Substitutions in a nanobody against a dinitrogenase iron-molybdenum cofactor biosynthesis domain-containing protein

The target, from Desulfurobacteriaceae, possibly one domain of a longer protein: MRIAVPVNEDNGLDSTICEHFGHAPYFAIIDVEGESINLSIFPNPAVEHAAGQIPRMLAEKGVNMIIASRMGEKAKLFFKQFGIEAVTGASGTLKDIISRITA

The starting nanobody, numbered sequentially along the chain: QVQLQESGGGLVQAGGSLRLSCAVSGILVSIVDVYWYRQAPGKQRELVAIILTNGRRLYADSAKGRFTISRDNTKNTVYLQMDNLKPEDTAVYYCNAYFGGDTYWGQGTQVTVSS

The two are predicted to dock like this:
């Protein structure tokens, strides 16, 4: 399973969740399969906010799910069109995300 | 008030084994997520293993198949069993606890693997 999370910094698992996914300076990619975990963090390549740009980019990376704080309804529809499940209401750090996805 | 103390490091020959302990005080180990990290000289600190409150264990690629994380609630301690050690496992090993948005670090224990 490959999960994207918008984050405010590149600080490993201590990176904080960015409230505004479209303006997040970074995205974290968390891969969890069985007992394996991998984390990568990269700068958000979006130069300006264009509808569908971020969902398309994440779909091209093979993302199955995005976990974010807030997301507009138009963005949720774009993620759904790309086969990405959008989960909202997250806060805290990537450690909180790991606890949530392994519950 | 929450304190973590690592122990069990030392010098070991390649192919050998060590068991690290992370003794937790001031909080029940059963209600925190515990992480093992390591940092070799001149390198960035890297994740090794995680044990979550629900008992699920997760391993970075470098540890998978050789290291085992476990928890003993009666001793309030988390362990990292390290088998088939290699010189590249030489590092200071840190345990880290996460609870309620707060992070707690131990002081570290040195592991040195000779060839």
């Amino acid at each position: 399973m490959r999960i994207a999370v918008p984050v405010n910094e590149d600080n490993g698992l201590d990176s904080t969740i960015c409230e505004h996914f479209g303006h997040a300076p970074y995205f974290a990619i968390i891969d969890v399969e069985g007992e394996s975990i991998n984390l990568s963090i990269f700068p958000n390549p979006a130069v300006e906010h264009a509808a569908g740009q971020i969902p398309r980019m994440l779909a091209e990376k093979g993302v199955n799910m995005i976990i974010a704080s807030r997301m507009g309804e138009k963005a949720k529809l774009f993620f759904k069109q790309f086969g990405i499940e959008a989960v909202t209401g997250a806060s805290g750090t990537l450690k909180d995300i790991i606890s949530r996805i392994t519950a | 008030q929450v304190q973590l103390q690592e122990s069990g490091g030392g010098l070991v020959q390649a192919g050998g084994s060590l068991r690290l302990s992370c003794a937790v005080s001031g909080i029940l180990v059963s209600i925190v997520d515990v992480y093992w990290y390591r940092q070799a000289p001149g390198k960035q600190r890297e994740l090794v293993a995680i044990i979550l409150t629900n008992g699920r264990r997760l391993y970075a690629d470098s540890a998978k198949g050789r290291f085992t994380i476990s928890r003993d609630n009666t001793k309030n301690t988390v362990y990292l069993q390290m088998d088939n050690l290699k010189p590249e496992d030489t590092a200071v090993y840190y345990c880290n606890a996460y609870f309620g948005g707060d992070t707690y670090w131990g002081q570290g224990t040195q592991v040195t693997v000779s060839s």

All structures and binding outcomes described here are computational predictions, and none has been measured.

Design 1. The CDR1 substitution D33E left predicted affinity essentially unchanged. The binder's D33 had formed a hydrogen bond with S99 on a target helix, and glutamate kept that bond despite being a methylene longer. The binder's I50 also gained a contact with target I37. Either carboxylate apparently could reach the serine, and the starting design remained the parent on which the next substitutions were made.

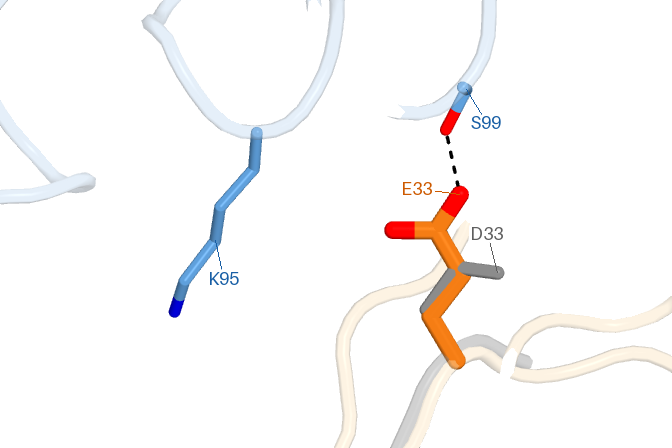
D33E beside target K95 and S99, with the old side chain in gray, the new one in orange and target residues in blue. These views use one predicted model apiece and draw its polar contacts as dashes; the discussion ignores those that don't recur across predictions.

Design 2. L52M in CDR2, together with G101T and T103D in CDR3, was strongly disfavored by the calculation. In the parent, L52 lay against target I98 and T102, G101 had no steady contact, and T103 only grazed target D14 and K95. The variant could not be placed reliably on the target, so there were no new contacts to read. An aspartate near target D14 might be repelled, but the loss could not be assigned to any one substitution.

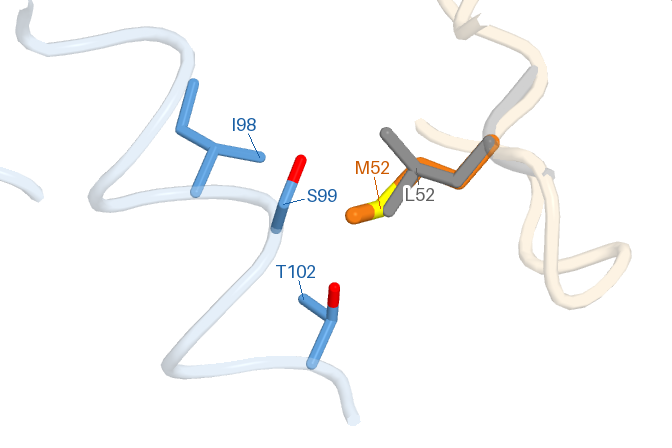
L52M near target I98, S99 and T102, with the variant superimposed on the parent's pose.

Design 3. Predicted affinity decreased with Y98L in CDR3. The tyrosine had hydrogen-bonded to target T93 and D96 while resting against K95 and D96. Leucine made no steady contact, and the binder's L52 also lost its hold on target I98. Tyrosine offers a flat ring with a hydroxyl at its tip, and the shorter, wholly nonpolar leucine seemed a poor match for this polar patch.

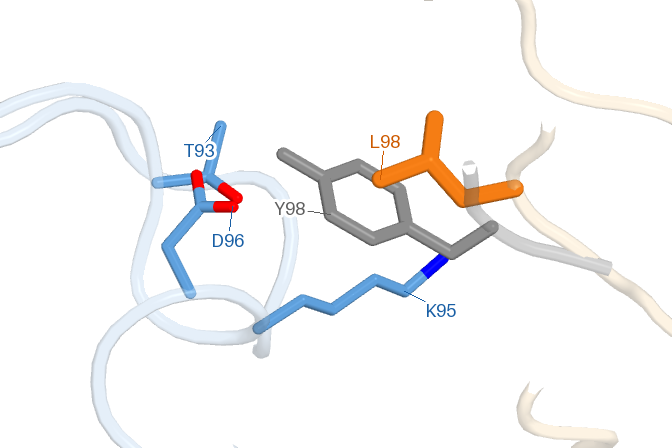
Y98L beside target T93, K95 and D96.

Design 4. The calculation favored the combination of V34M in CDR1 with L52F and N54H in CDR2. F52 kept the leucine's contacts with target I98 and T102 and extended them to S99. H54 gave up the asparagine's hydrogen bond to the backbone of target T102 and instead lay against T102 and A103. Binder position 34 had no steady contact before or after, while the binder's L58 gained one with target V32. The rings plausibly covered the end of the helix more fully, although their contributions were not separated. This design became the parent.

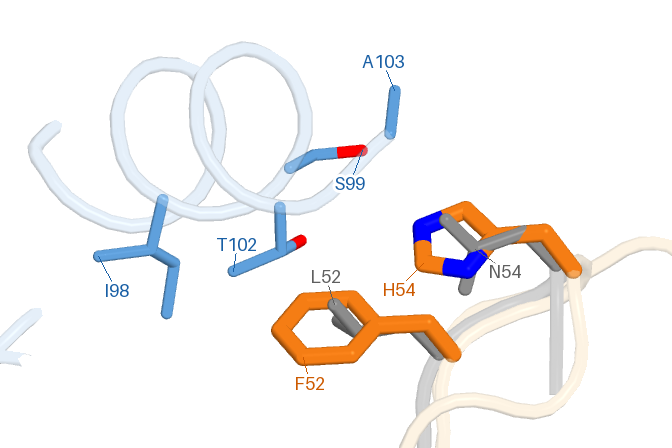
L52F and N54H with target I98, S99, T102 and A103.

Design 5. F52A, which cut the new CDR2 phenylalanine back to a methyl group, lowered predicted affinity. Alanine still touched target T102 but no longer reached I98 or S99, and the binder's L58 lost target V32. This single substitution suggested that the bulk of the ring was useful, probably because it buried nonpolar surface along the helix.

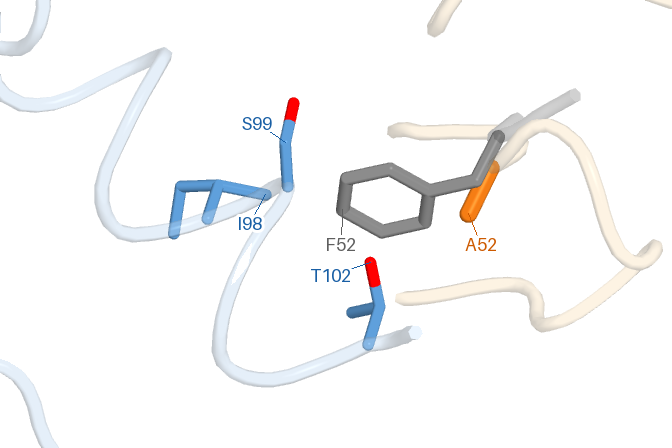
F52A beside target I98, S99 and T102.

Design 6. The CDR1 substitution Y35T was disfavored by the calculation. Y35 had packed against target L13 and K95, which threonine scarcely reached. Neighboring contacts rearranged: the binder's Y37 gained a hydrogen bond to the backbone of target L13, and its L47 and I50 met target I37 and K95, respectively. However, the bond from binder D33 to target S99 disappeared, as did the contacts of F52 with target T102 and of L58 with target V32. The large ring may therefore have helped set how the whole binder sat.

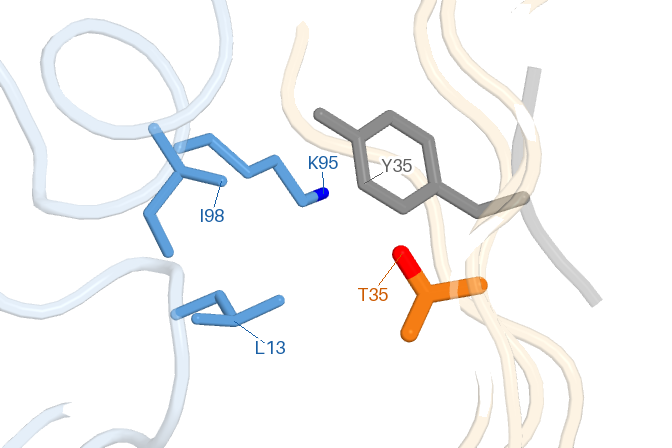
Y35T with target L13, K95 and I98.

Design 7. Predicted affinity fell sharply with L58V in CDR2. The leucine had nestled against target V32, E35 and I37, in and around a pair of strands, whereas the valine variant had no dependable binding pose. Valine is also hydrophobic, but it is shorter and branches nearer the backbone. Reach and shape therefore appeared to matter here as well as nonpolar character.

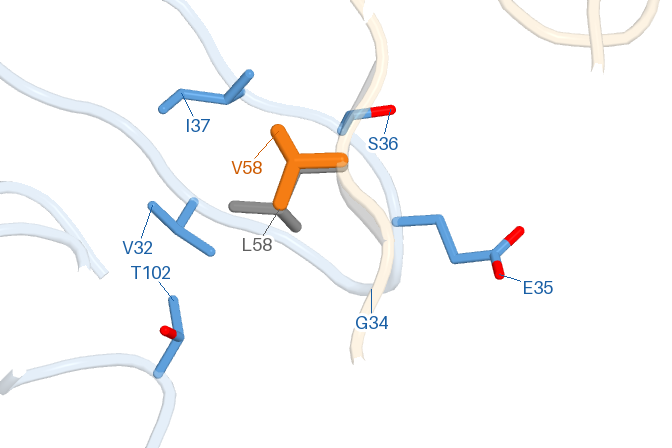
L58V superimposed on the parent's pose, near target V32, G34, E35, S36, I37 and T102.

Design 8. With F52R in CDR2, predicted affinity decreased. Arginine hydrogen-bonded to the backbone of target S99 and T102 and to the T102 side chain, and it still lay against S99, but the ring's contact with I98 was gone. The binder's L58 exchanged target V32 for T102, and its D61 gained a bond to target N38. Extra hydrogen bonds need not pay, because polar groups must shed water to form them. As with alanine, losing nonpolar cover over target I98 was a plausible cost.

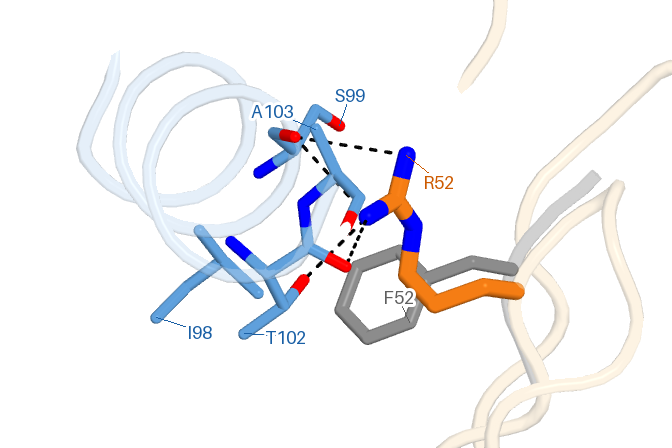
F52R with target I98, S99, T102 and A103.

Design 9. F52P, at the same CDR2 position, caused a large decrease in predicted affinity. Of the helix surface that phenylalanine had covered, proline only brushed target I98. The binder's R56 and L58 made new contacts around target G34 and T102, but D33 lost its bond to target S99 and L58 lost target V32. Proline restricts the backbone and lacks an amide hydrogen, so distortion of CDR2 may explain why it fared worse than alanine.

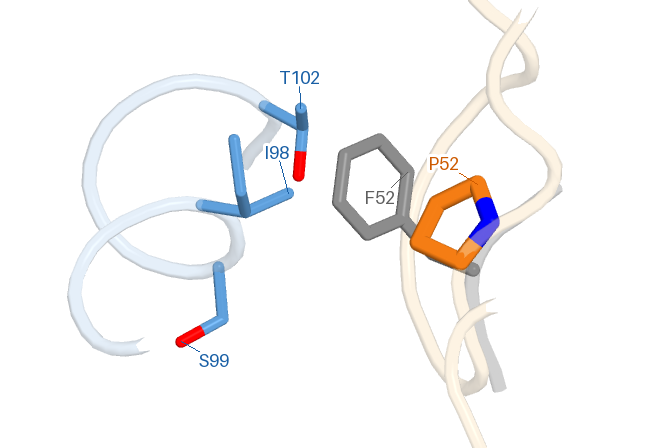
F52P beside target I98, S99 and T102.

Design 10. The calculation was indifferent to V32A in the binder's CDR1. Neither valine nor alanine made steady contact with the target, which fitted a position with little direct role in binding. A hydrogen bond appeared between binder T103 and target D14 without a clear predicted benefit, and design 4 remained the parent.

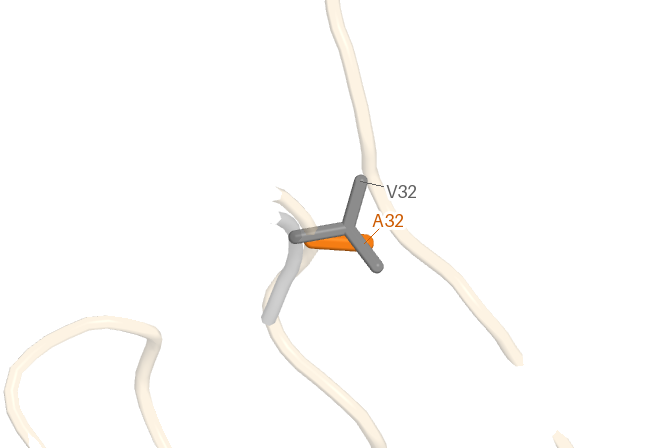
The binder's V32A, with no target residue close enough to be drawn.

Design 11. F52K and L58I in CDR2, combined with Y98K in CDR3, were heavily disfavored by the calculation. The original residues had engaged the target's helix around I98, its strands around I37, and its T93 and D96, respectively. No credible complex emerged for the variant. Each position had already proved sensitive alone, and lysines in place of the rings may have sacrificed packing while bringing positive charge near target K95. The individual effects remained unknown.

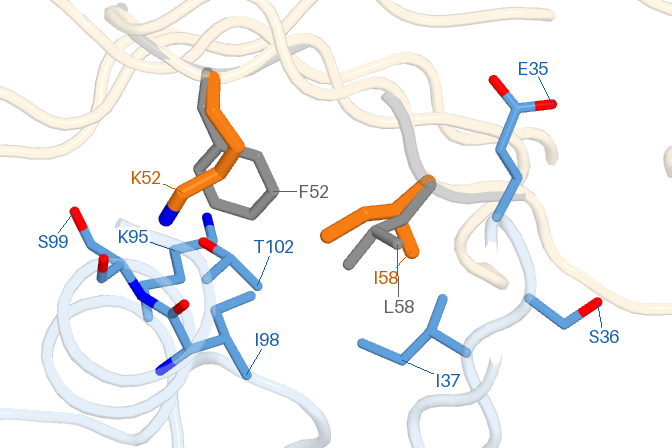
L58I and F52K overlaid on the parent's pose, with target E35, S36, I37, K95, I98, S99 and T102.

Design 12. Making L58R and Y59N together in CDR2 greatly reduced predicted affinity. Next to the nonpolar contacts of L58, the binder's Y59 had formed backbone-to-backbone hydrogen bonds with target E35 and I37, much as neighboring strands do, and had packed against E35. The variant's position on the target was left uncertain. Polar replacements may have removed the packing that supported this pairing, though either substitution could have been responsible.

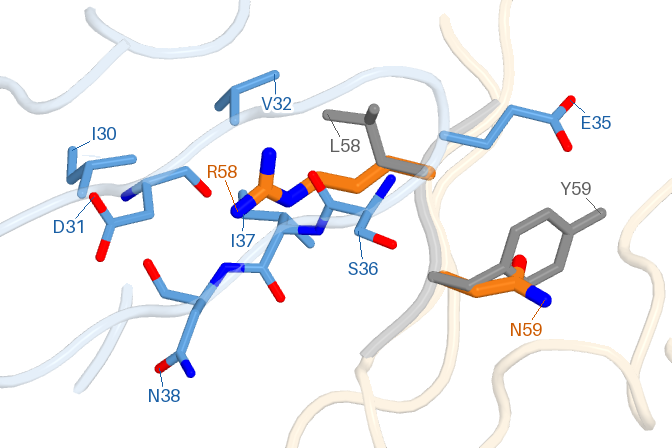
L58R and Y59N placed on the parent's pose, among target I30, D31, V32, E35, S36, I37 and N38.

Design 13. Y59D alone, in CDR2, was also strongly disfavored by the calculation. No trustworthy pose was obtained, even though aspartate could in principle make the same backbone bonds as tyrosine. The substitution removed the ring that lay against target E35 and put a negative charge near that glutamate. Aspartate also tends to suit strands poorly. The side chain thus seemed to matter even where the hydrogen bonds came from the backbone.

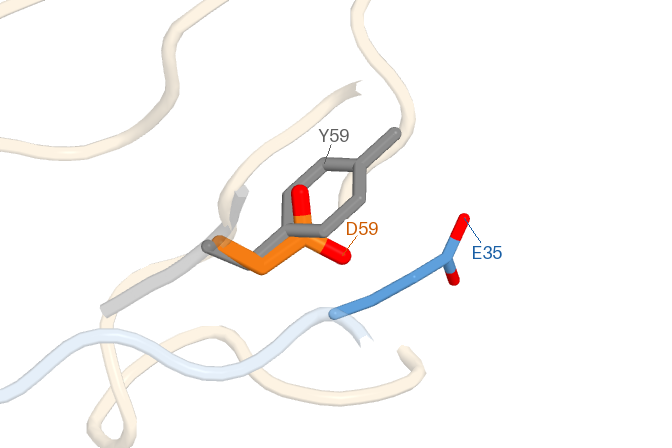
Y59D beside target E35, with the variant overlaid on the parent's pose.

Design 14. Predicted affinity dropped steeply when I50P and L58I were combined in CDR2. I50 had only lightly touched target L13, I37 and I98, while L58 had packed against target V32, E35 and I37. The variant had no well-defined pose. Proline could have disturbed the strand leading into the loop, and isoleucine shares the early branching of the valine in design 7. Neither explanation was tested separately.

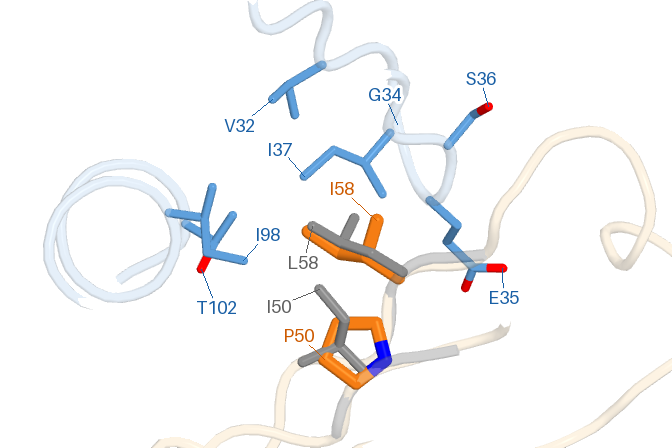
L58I and I50P with target V32, G34, E35, S36, I37, I98 and T102.

Design 15. T103N in CDR3 increased predicted affinity. Threonine had made only glancing contact with target D14 and K95, whereas asparagine hydrogen-bonded to both. An amide can donate to a carboxylate and accept from a lysine, which probably suited it to this pair of opposite charges. The substitution was carried forward in the new parent.

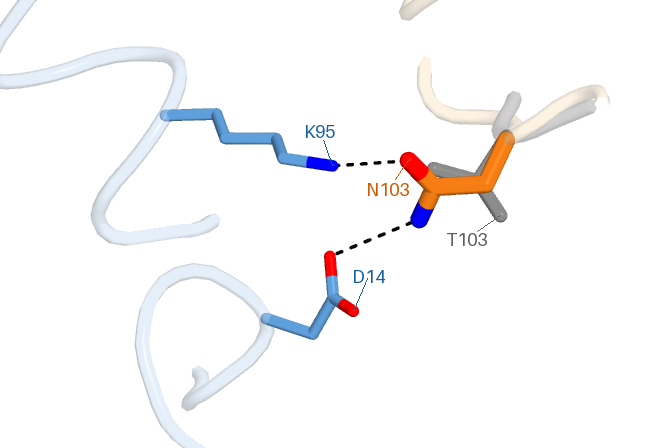
T103N with target D14 and K95.

Design 16. V32A in CDR1 together with D102R in CDR3 was favored by the calculation. Neither binder position had steady contact with the target before or after, and the only gain was between binder Y35 and target I98, so the contacts did not readily explain the result. V32A had been neutral in design 10, which hinted at a role for the charge reversal, but that parent was different and D102R was never tried alone. Both substitutions passed into the parent.

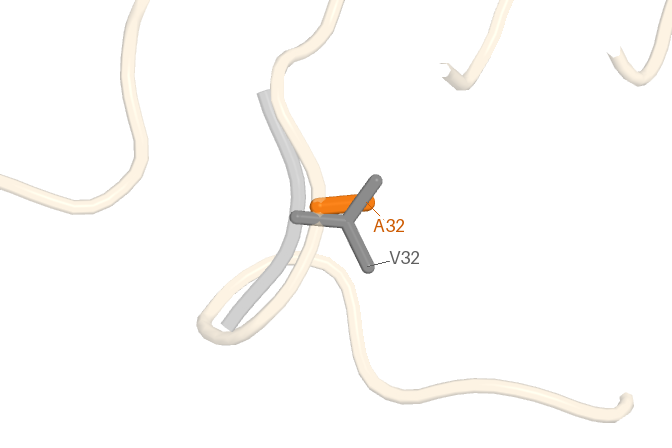
The binder's V32A, with no target residue within drawing distance.

Design 17. A large loss of predicted affinity followed H54N and R57A in CDR2 with Y98L in CDR3. In this parent, H54 both hydrogen-bonded to target T102 and packed against T102 and A103, but asparagine barely met them. Binder position 57 only skimmed target E35 with either side chain. L98 touched target K95 but lacked the tyrosine's bonds to T93 and D96. The binder's Y35 also lost target I98, and N103 lost its bond to target D14. Given design 3, Y98L probably contributed, though its share was unclear.

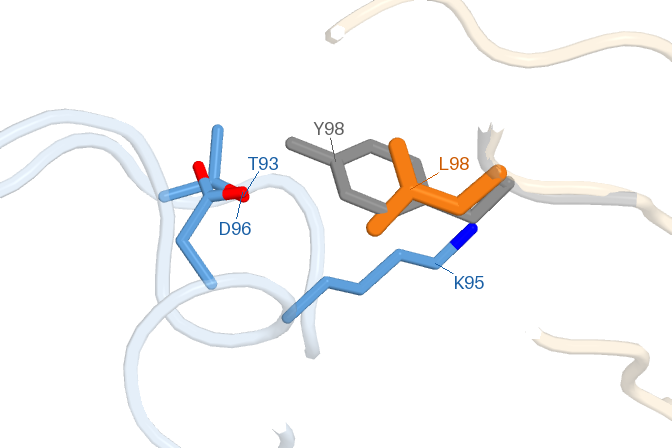
Y98L next to target T93, K95 and D96.

Design 18. R56D in CDR2, with Y98R and N103L in CDR3, was strongly disfavored by the calculation. R56 had hydrogen-bonded to the backbone of target G34 and rested on T102, while Y98 and N103 had bonded to target T93, D96, D14 and K95 between them. The variant could not be docked with confidence. Aspartate lacks arginine's reach and donor groups, arginine lacks the aromatic ring, and leucine's side chain cannot hydrogen-bond, so any of these changes may have contributed.

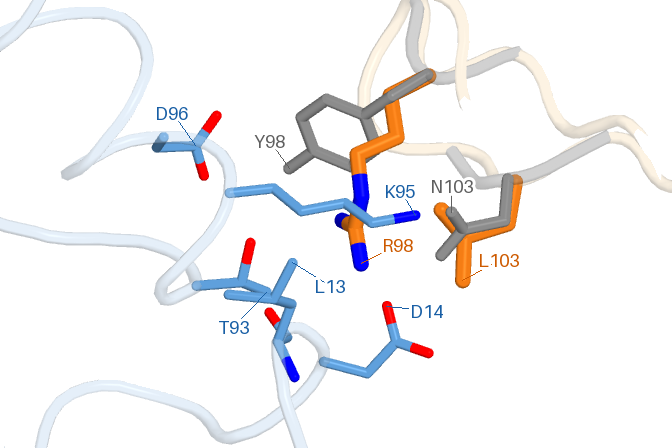
Y98R and N103L superimposed on the parent's pose, near target L13, D14, T93, K95 and D96.

Design 16 was the best overall, carrying V32A, V34M, L52F, N54H, D102R and T103N. Its interface was modelled with confidence, and its predicted affinity was far higher than that of the starting nanobody.

Its sequence: QVQLQESGGGLVQAGGSLRLSCAVSGILVSIADMYWYRQAPGKQRELVAIIFTHGRRLYADSAKGRFTISRDNTKNTVYLQMDNLKPEDTAVYYCNAYFGGRNYWGQGTQVTVSS

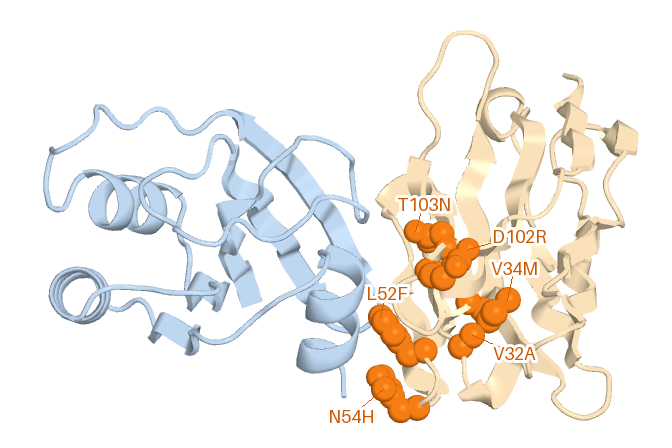
The final complex, with the target in pale blue, the binder in pale orange and side chains that differ from the start as orange spheres.

Along the target's helix, the predictions favored large rings: phenylalanine at binder position 52 over target I98, S99 and T102, and tyrosine at 35 against target L13, K95 and I98. Either aspartate or glutamate served at binder position 33 opposite target S99. At the target's strands, they favored leucine at binder position 58 and tyrosine at 59, with its backbone paired to target E35 and I37. The polar patch of target D14, T93, K95 and D96 was best met by tyrosine at binder position 98 and a neutral amide at 103. The binder's H54 and R56 also made contacts in the best design, but they were changed only in combinations, and the benefit of R102 remained an inference.

The predictions argued against shrinking the side chains at binder positions 35, 52 and 58, placing proline or arginine at 52, putting aspartate at 59, or replacing Y98 with leucine. They favored preserving close nonpolar packing and adding hydrogen bonds at its edge, where none of that packing had to be given up.